# Side-chain changes in a minibinder against a NUDIX protein

A tryptophan on a strand of the target, a NUDIX domain-containing protein from Actinomycetes, meets both helices and the tail of a 68-residue minibinder. Every structure and outcome described here is computed, not measured.

Target sequence: MPHTSPTDGWTTCDLGHRHWGLVGAAGLLVHRPGPAGPEALLQHRVEWSHHGGTWGTPGGALHEGESATEGALREAGEELGLLPGQLTLGELSVDDHGGWSYSTVLATPVDELDPARLVLDRESTEVAWVSLADPGVELHPGLAAALPTLLGLVG

Starting binder sequence: SVEARLREVFSEEQMREVRKLPRRMREVFELEVLELMEEYKDPGQRAAARAKAAAKLELYKGIEDPSF

Co-folded model of the target and the binder:
Amino acid sequence: MPHTSPTDGWTTCDLGHRHWGLVGAAGLLVHRPGPAGPEALLQHRVEWSHHGGTWGTPGGALHEGESATEGALREAGEELGLLPGQLTLGELSVDDHGGWSYSTVLATPVDELDPARLVLDRESTEVAWVSLADPGVELHPGLAAALPTLLGLVG
Amino acid sequence: SVEARLREVFSEEQMREVRKLPRRMREVFELEVLELMEEYKDPGQRAAARAKAAAKLELYKGIEDPSF
């Protein structure tokens, strides 16, 4: 198996922050209505990892020539075992840092999605539907920062 | 092993930080450190190798993981 790709690497955005992924990154936010407002399918990061113990979306650096939608679906398949046929794609939210961007691809499930039936990779310990308005768990800092924008879109 | 090689230039504390890097970033970081060690392999270059490895680790610790 290949160990690196041409877009592996880091770059500095216009705000001076360093980001992994020479062509940007994307993630998938699968959402549904819930009793306390919208819920998202989030994964719990293993405690020893970067931002371990927080809940976030599947995602990662884009490959050369890969759209945000393609990258988000690829990462969701790899990390959660999600198949594109299980999802209806929605809007794209772009967080442009100047010279690097992160895209959140919104989606809804075609049929009911049971987190207990998903096959997780080694770096996720759990996946669950989490309320976005009142999560009750610690969210990944990037997701938490994006939440006001994302809540406006999933409504 | 890659870890045994890296321990030639990193302390136990530094190795704990290496293991915390996101998988893809860690894989690339490890390759870059191995290349650096080959470049600075002479005995008189050991301190420089350690300093450059430490600087690279600090650089990578400041890189934001693209996964939420």
């Amino acid at each position: 198996m290949p160990h690196t790709s041409p877009t592996d690497g880091w770059t500095t955005c216009d705000l001076g922050h360093r980001h992994w992924g020479l062509v940007g990154a994307a993630g998938l936010l699968v959402h549904r209505p819930g009793p306390a407002g919208p819920e998202a399918l989030l994964q719990h990061r293993v405690e020893w990892s970067h931002h371990g113990g927080t809940w976030g979306t599947p995602g990662g650096a884009l490959h050369e020539g890969e759209s945000a939608t393609e990258g988000a679906l690829r990462e969701a398949g790899e990390e959660l075992g999600l198949l594109p046929g299980q999802l209806t794609l929605g809007e794209l939210s772009v967080d442009d840092h100047g010279g690097w961007s992160y895209s959140t691809v919104l989606a809804t499930p075609v049929d009911e999605l049971d987190p207990a039936r998903l096959v997780l990779d080694r770096e996720s310990t759990e996946v669950a539907w989490v309320s976005l308005a009142d999560p009750g768990v610690e969210l990944h800092p990037g997701l938490a920062a994006a939440l006001p924008t994302l809540l406006g879109l999933v409504g | 092993s890659v870890e045994a090689r890296l321990r030639e230039v990193f302390s136990e504390e530094q190795m704990r930080e290496v293991r915390k890097l996101p998988r893809r970033m860690r894989e690339v970081f490890e390759l870059e450190v191995l290349e650096l060690m080959e470049e600075y392999k002479d005995p008189g270059q050991r301190a420089a190798a350690r300093a450059k490895a430490a600087a690279k680790l600090e650089l990578y610790k400041g890189i934001e993981d693209p996964s939420f």

That tryptophan, Trp20, touches the binder's Met25 and Val28 in helix 3, Tyr60 in helix 4, and Ile63 and Pro66 in the tail, or C-terminal loop. The tail continues to Phe68, which lies against the target's Tyr102, His140, Gly142 and Leu143. Each variant changes the binder and is made from, and compared with, the running best, initially the starting design.

Variant 1. Ser67His, in the tail, ranks about the same. Serine hydrogen-bonds to the backbone of the target's Gly59, whereas histidine reaches the target's Gln43, Arg45, Glu79 and Thr57 backbone. The added hydrogen bonds may only repay the cost of stripping water from these polar groups. Ser67 stays.

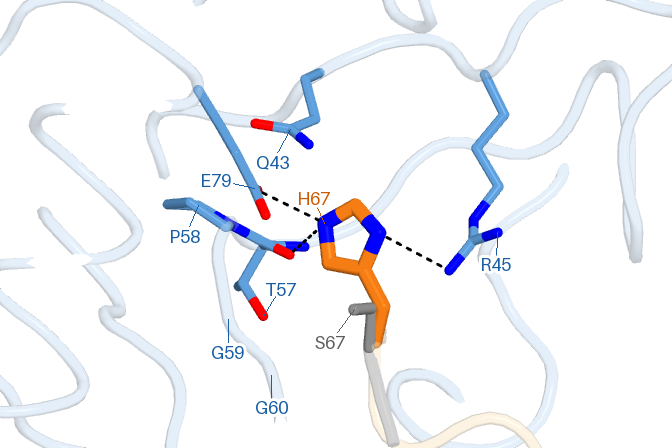
Ser67His, with the old side chain in gray, the new one in orange, and target residues including Gln43, Arg45 and Glu79 in blue. Dashes in these pictures mark polar contacts in a single prediction; only those that persist from model to model count as bonds in the text.

Variant 2. Arg24Gln in helix 3 and Asp65Asn in the tail leave predicted affinity essentially unchanged. Salt bridges to the target's Asp8 and Arg45 give way to hydrogen bonds with its Glu75 and His50. The binder's Arg23 gains salt bridges to the target's Glu75 and Glu78, which may compensate. Neither change is kept.

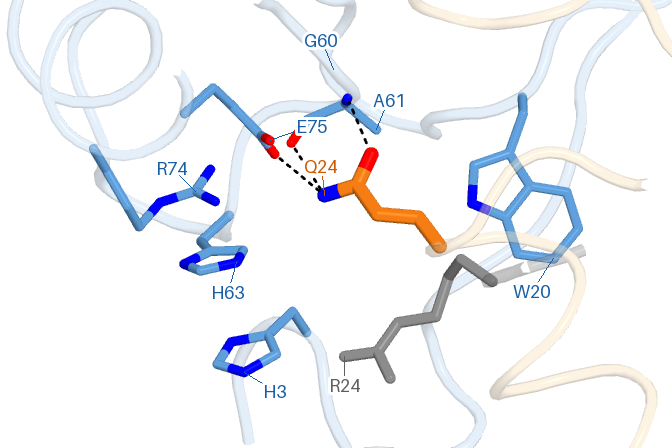
Arg24Gln near the target's Gly60, Ala61 and Glu75.

Variant 3. With Lys20Tyr in helix 2 and Gly62Asp in helix 4, predicted affinity increases. Lysine only grazes the target's His50, while the tyrosine ring rests against it. Aspartate supplies a salt bridge to the target's Arg18 that glycine cannot make. Either change could account for the gain, and both enter the running best.

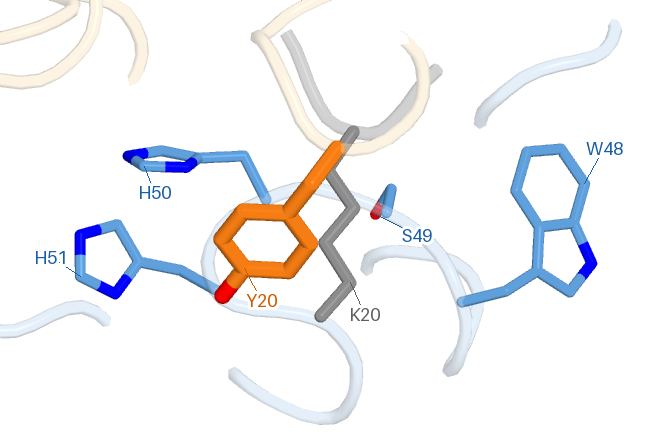
Lys20Tyr beside the target's Trp48, Ser49, His50 and His51.

Variant 4. Ile63Glu, at the start of the tail, ranks far worse. Isoleucine nestles among the target's Trp10, Arg18, His19 and Trp20. With glutamate the binder cannot be placed reliably, so there are no new contacts to examine. A charged group probably suits this largely aromatic patch poorly, and Ile63 stays.

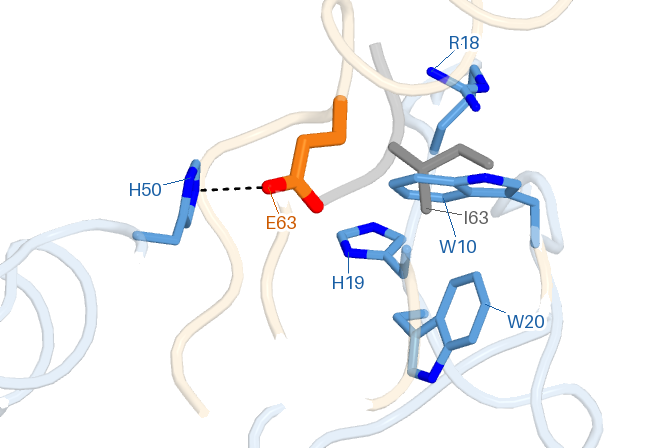
Ile63Glu among the target's Trp10, Arg18, His19 and Trp20.

Variant 5. Glu64Pro, in the tail, decreases predicted affinity. The glutamate's backbone hydrogen-bonds to the backbone of the target's Arg18 and Trp20, while proline hardly reaches either. Proline has no amide hydrogen to donate and restricts the chain's shape, which likely breaks the pairing. Salt bridges to the target's Asp8 and Arg18 also disappear, and the change is dropped.

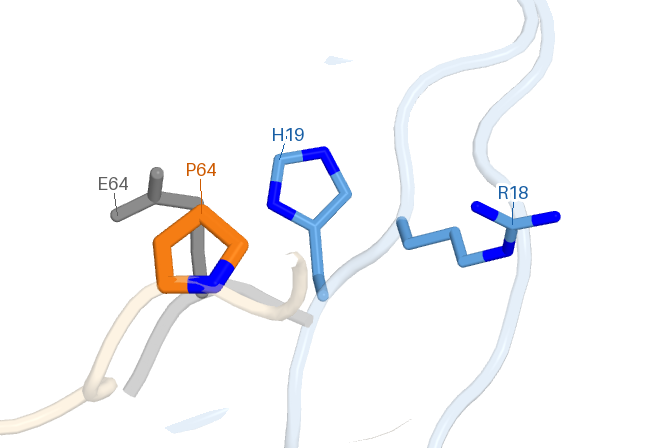
Glu64Pro alongside the target's Arg18 and His19.

Variant 6. Glu64Arg, at the same position, ranks better. Arginine preserves the backbone pairing, and its long side chain lies along the target's His17 and hydrogen-bonds to it. This apparently outweighs the loss of the salt bridge between the binder's Asp65 and the target's Arg45. Arg64 joins the running best.

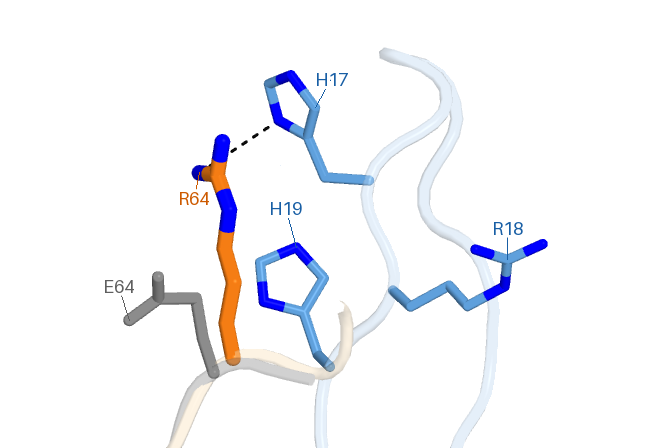
Glu64Arg with the target's His17, Arg18 and His19.

Variant 7. With Arg64Leu, predicted affinity decreases sharply. Leucine still touches the target's His17 but cannot hydrogen-bond to it, and the backbone bond to the target's Trp20 is lost. Farther along, the binder's Pro66 and Phe68 lose contact with the target's Trp100 and His140, respectively. Since glutamate also lacks the His17 bond, the size of the drop may reflect a wider unseating of the tail. Arg64 stays.

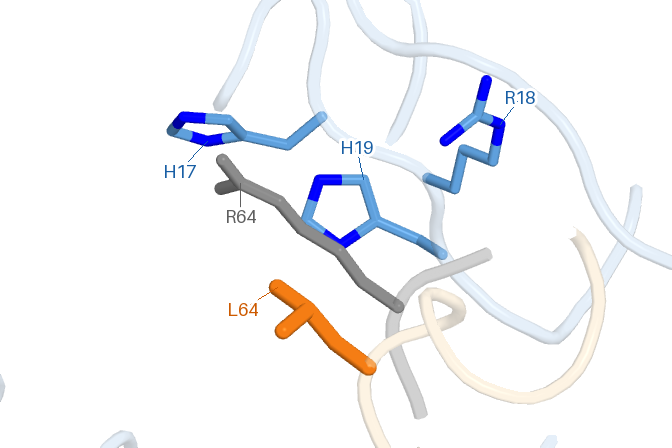
Arg64Leu next to the target's His17, Arg18 and His19.

Variant 8. Glu32Phe in helix 3, together with Tyr60Leu in helix 4, ranks far worse. Position 32 has no lasting target contact with either side chain. Tyr60 leans on the target's Trp20, which the smaller leucine scarcely reaches. Losing that aromatic contact is a plausible cause, but an indirect effect of Phe32 cannot be excluded. Both changes are discarded.

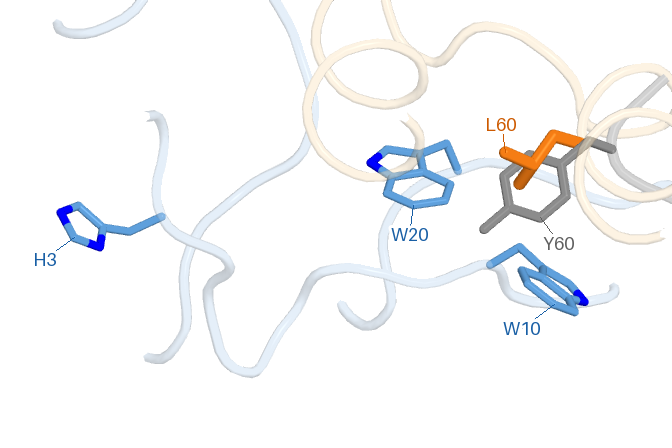
Tyr60Leu near the target's His3, Trp10 and Trp20.

Variant 9. Asp65Glu, in the tail, increases predicted affinity. In the running best, aspartate simply rests against the target's His50. Glutamate keeps that contact, restores the salt bridge to the target's Arg45 and hydrogen-bonds to its His140. The extra methylene seems to bring the same charge within better reach of these partners. Glu65 is carried forward.

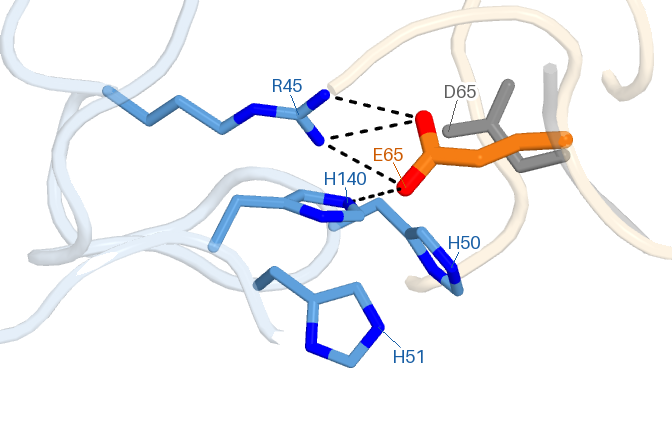
Asp65Glu among the target's Arg45, His50, His51 and His140.

Variant 10. Leu59Tyr, in helix 4, ranks worse. Both side chains lie against the target's Trp10 and Arg18, and tyrosine adds a hydrogen bond to Arg18. The contacts do not explain the decline, and Leu59 stays.

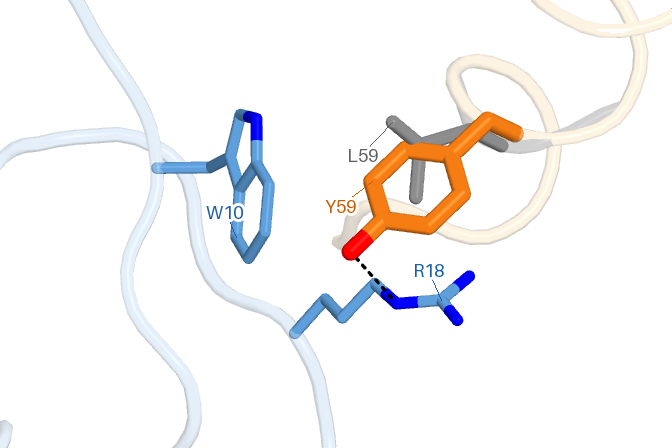
Leu59Tyr beside the target's Trp10 and Arg18.

Variant 11. With Ile63Thr in the tail, predicted affinity decreases. Threonine, branched like isoleucine but smaller and polar, retains contact with the target's Arg18, His19 and Trp20 while losing Trp10. Taken with Ile63Glu, this suggests that the patch prefers a nonpolar side chain large enough to span both tryptophans. Ile63 is retained.

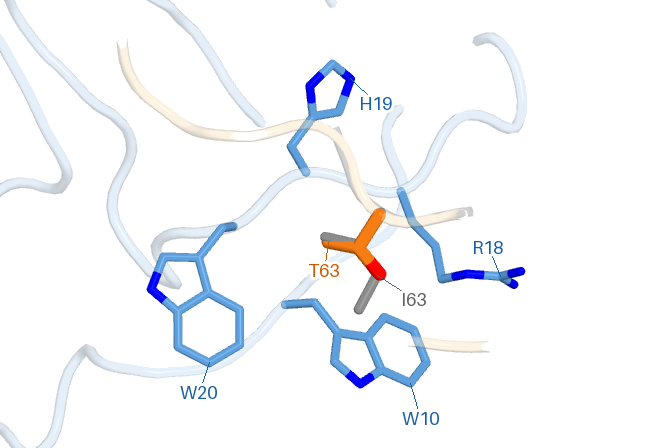
Ile63Thr with the target's Trp10, Arg18, His19 and Trp20.

Variant 12. Leu31Ala, in helix 3, ranks level with the running best. Trimming the side chain removes its contact with the target's Pro2, so that contact near the end of the target chain appears to contribute little. The change is not adopted.

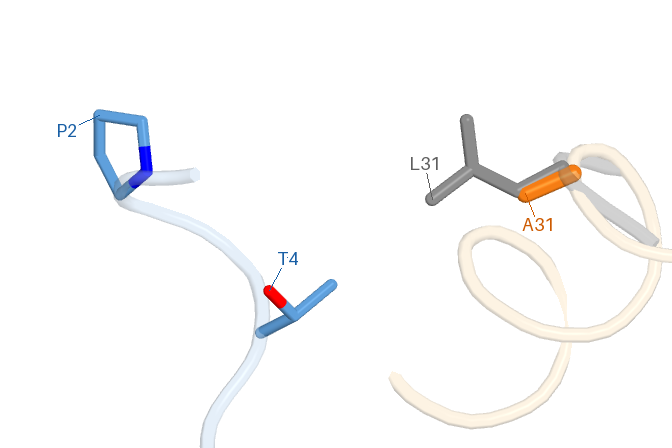
Leu31Ala near the target's Pro2 and Thr4.

Variant 13. Leu31Pro leaves predicted affinity about where it is. Contact with the target's Pro2 is again lost, and the binder's Arg24 moves from the target's His3 and Asp8 to its Glu75 and Glu78, close to the like charge of its Arg74. Proline often strains a helix, but no net penalty shows here. Leu31 stays.

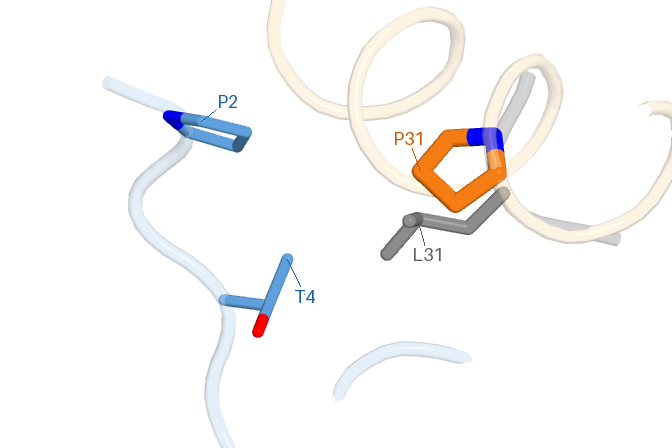
Leu31Pro beside the target's Pro2 and Thr4.

Variant 14. Tyr20Lys and Arg64Glu, which restore the starting residues in helix 2 and the tail, together rank worse. Backbone hydrogen bonds persist at both positions, but the side-chain contacts with the target's His50 and His17 vanish. The result agrees with variant 6 on the value of arginine, though it does not isolate the tyrosine's share. Tyr20 and Arg64 remain in the binder.

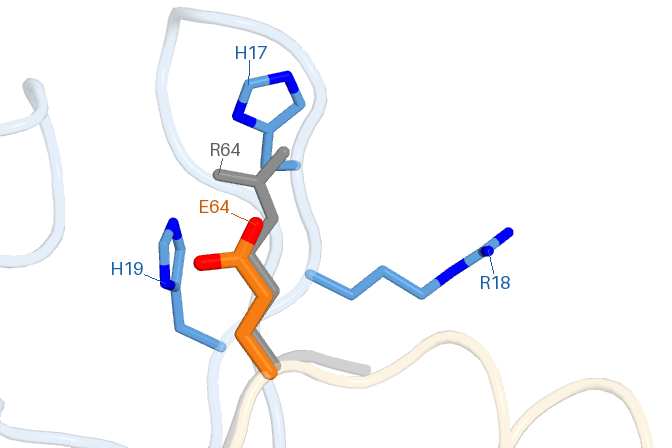
Arg64Glu alongside the target's His17, Arg18 and His19.

Variant 15. Glu27Phe, in helix 3, makes no clear difference to the ranking. Phenylalanine settles against the target's Pro2 and His3, which glutamate only brushes. As at position 31, contact with the target's N-terminus seems to count for little, and Glu27 stays.

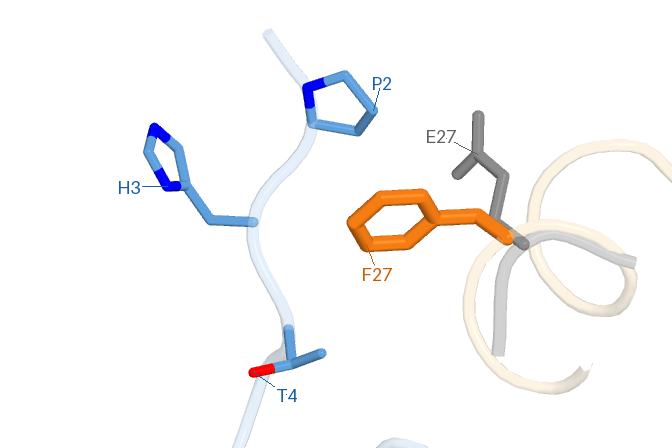
Glu27Phe with the target's Pro2, His3 and Thr4.

Variant 16. With Tyr20Phe in helix 2 and Val28Leu in helix 3, predicted affinity decreases greatly. Phenylalanine, lacking the hydroxyl, loses the hydrogen bond to the backbone of the target's His51 and most of the contact with its His50. Leucine still meets the target's Trp20 but, unlike valine, not its Asp8. Either the missing hydroxyl or the bulkier shape at position 28 could be responsible, and neither change is kept.

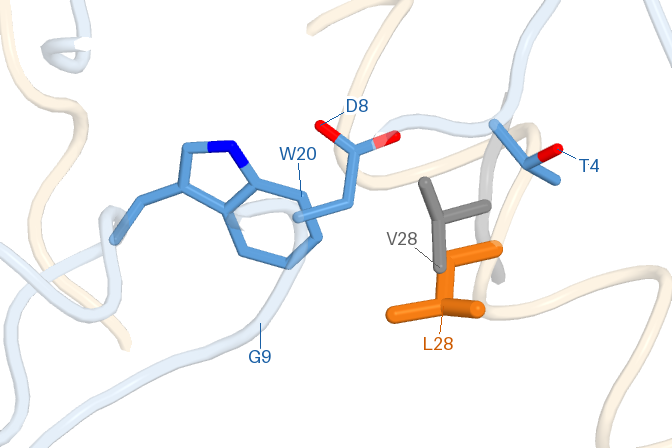
Val28Leu near the target's Thr4, Asp8, Gly9 and Trp20.

Variant 17. Arg24His in helix 3 and Ser67Val in the tail rank worse as a pair. Histidine, shorter and mostly neutral, gives up arginine's salt bridge to the target's Asp8 and hydrogen bond to its His3 backbone. Valine stays against the target's Gly59 but loses serine's hydrogen bonding to its Arg45, while gaining a backbone bond to its His140. Both positions tolerate other changes in variants 1 and 2, so the cause may be polar contacts lost without enough replacement. The running best stands.

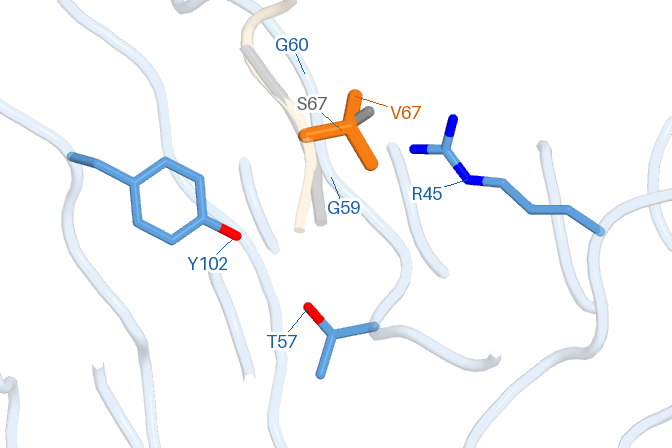
Ser67Val among the target's Arg45, Thr57, Gly59 and Tyr102.

The best design overall is variant 9, which carries Lys20Tyr, Gly62Asp, Glu64Arg and Asp65Glu. It ranks far better than the start, and its interface is predicted with confidence.

Final binder sequence: SVEARLREVFSEEQMREVRYLPRRMREVFELEVLELMEEYKDPGQRAAARAKAAAKLELYKDIREPSF

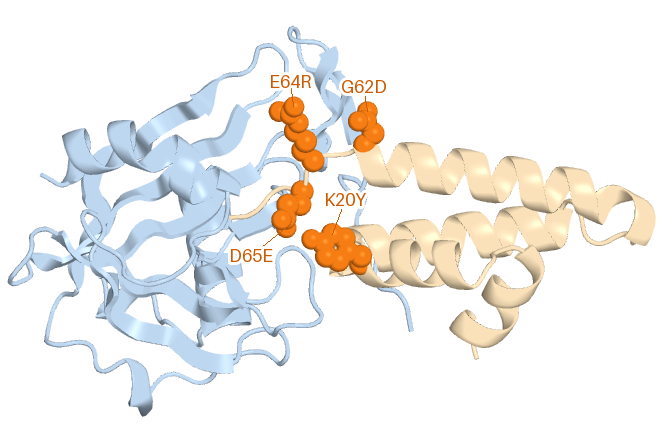
The final complex, with the target in pale blue, the binder in pale orange and the side chains that differ from the start as orange spheres.

Against this target, the predictions favor a binder whose tail pairs with the backbone of the target's Arg18 and Trp20. The clearest preferences lie in that tail: nonpolar isoleucine at 63 to span the target's Trp10 and Trp20, arginine at 64 to engage its His17, and glutamate at 65 to reach its Arg45 and His140. Leucine is preferred to tyrosine at 59. The binder's Tyr20, Val28, Tyr60 and Asp62 are supported only by paired changes, while its Met25, Pro66 and Phe68 make nonpolar contacts that no variant tests.

The predictions disfavor a charged or small polar side chain at binder position 63, and proline or leucine at 64. Less certainly, they disfavor removing polar contacts at 24 and 67 without replacing them. Positions 27 and 31, facing the target's N-terminus, tolerate the changes tried but offer no predicted gain.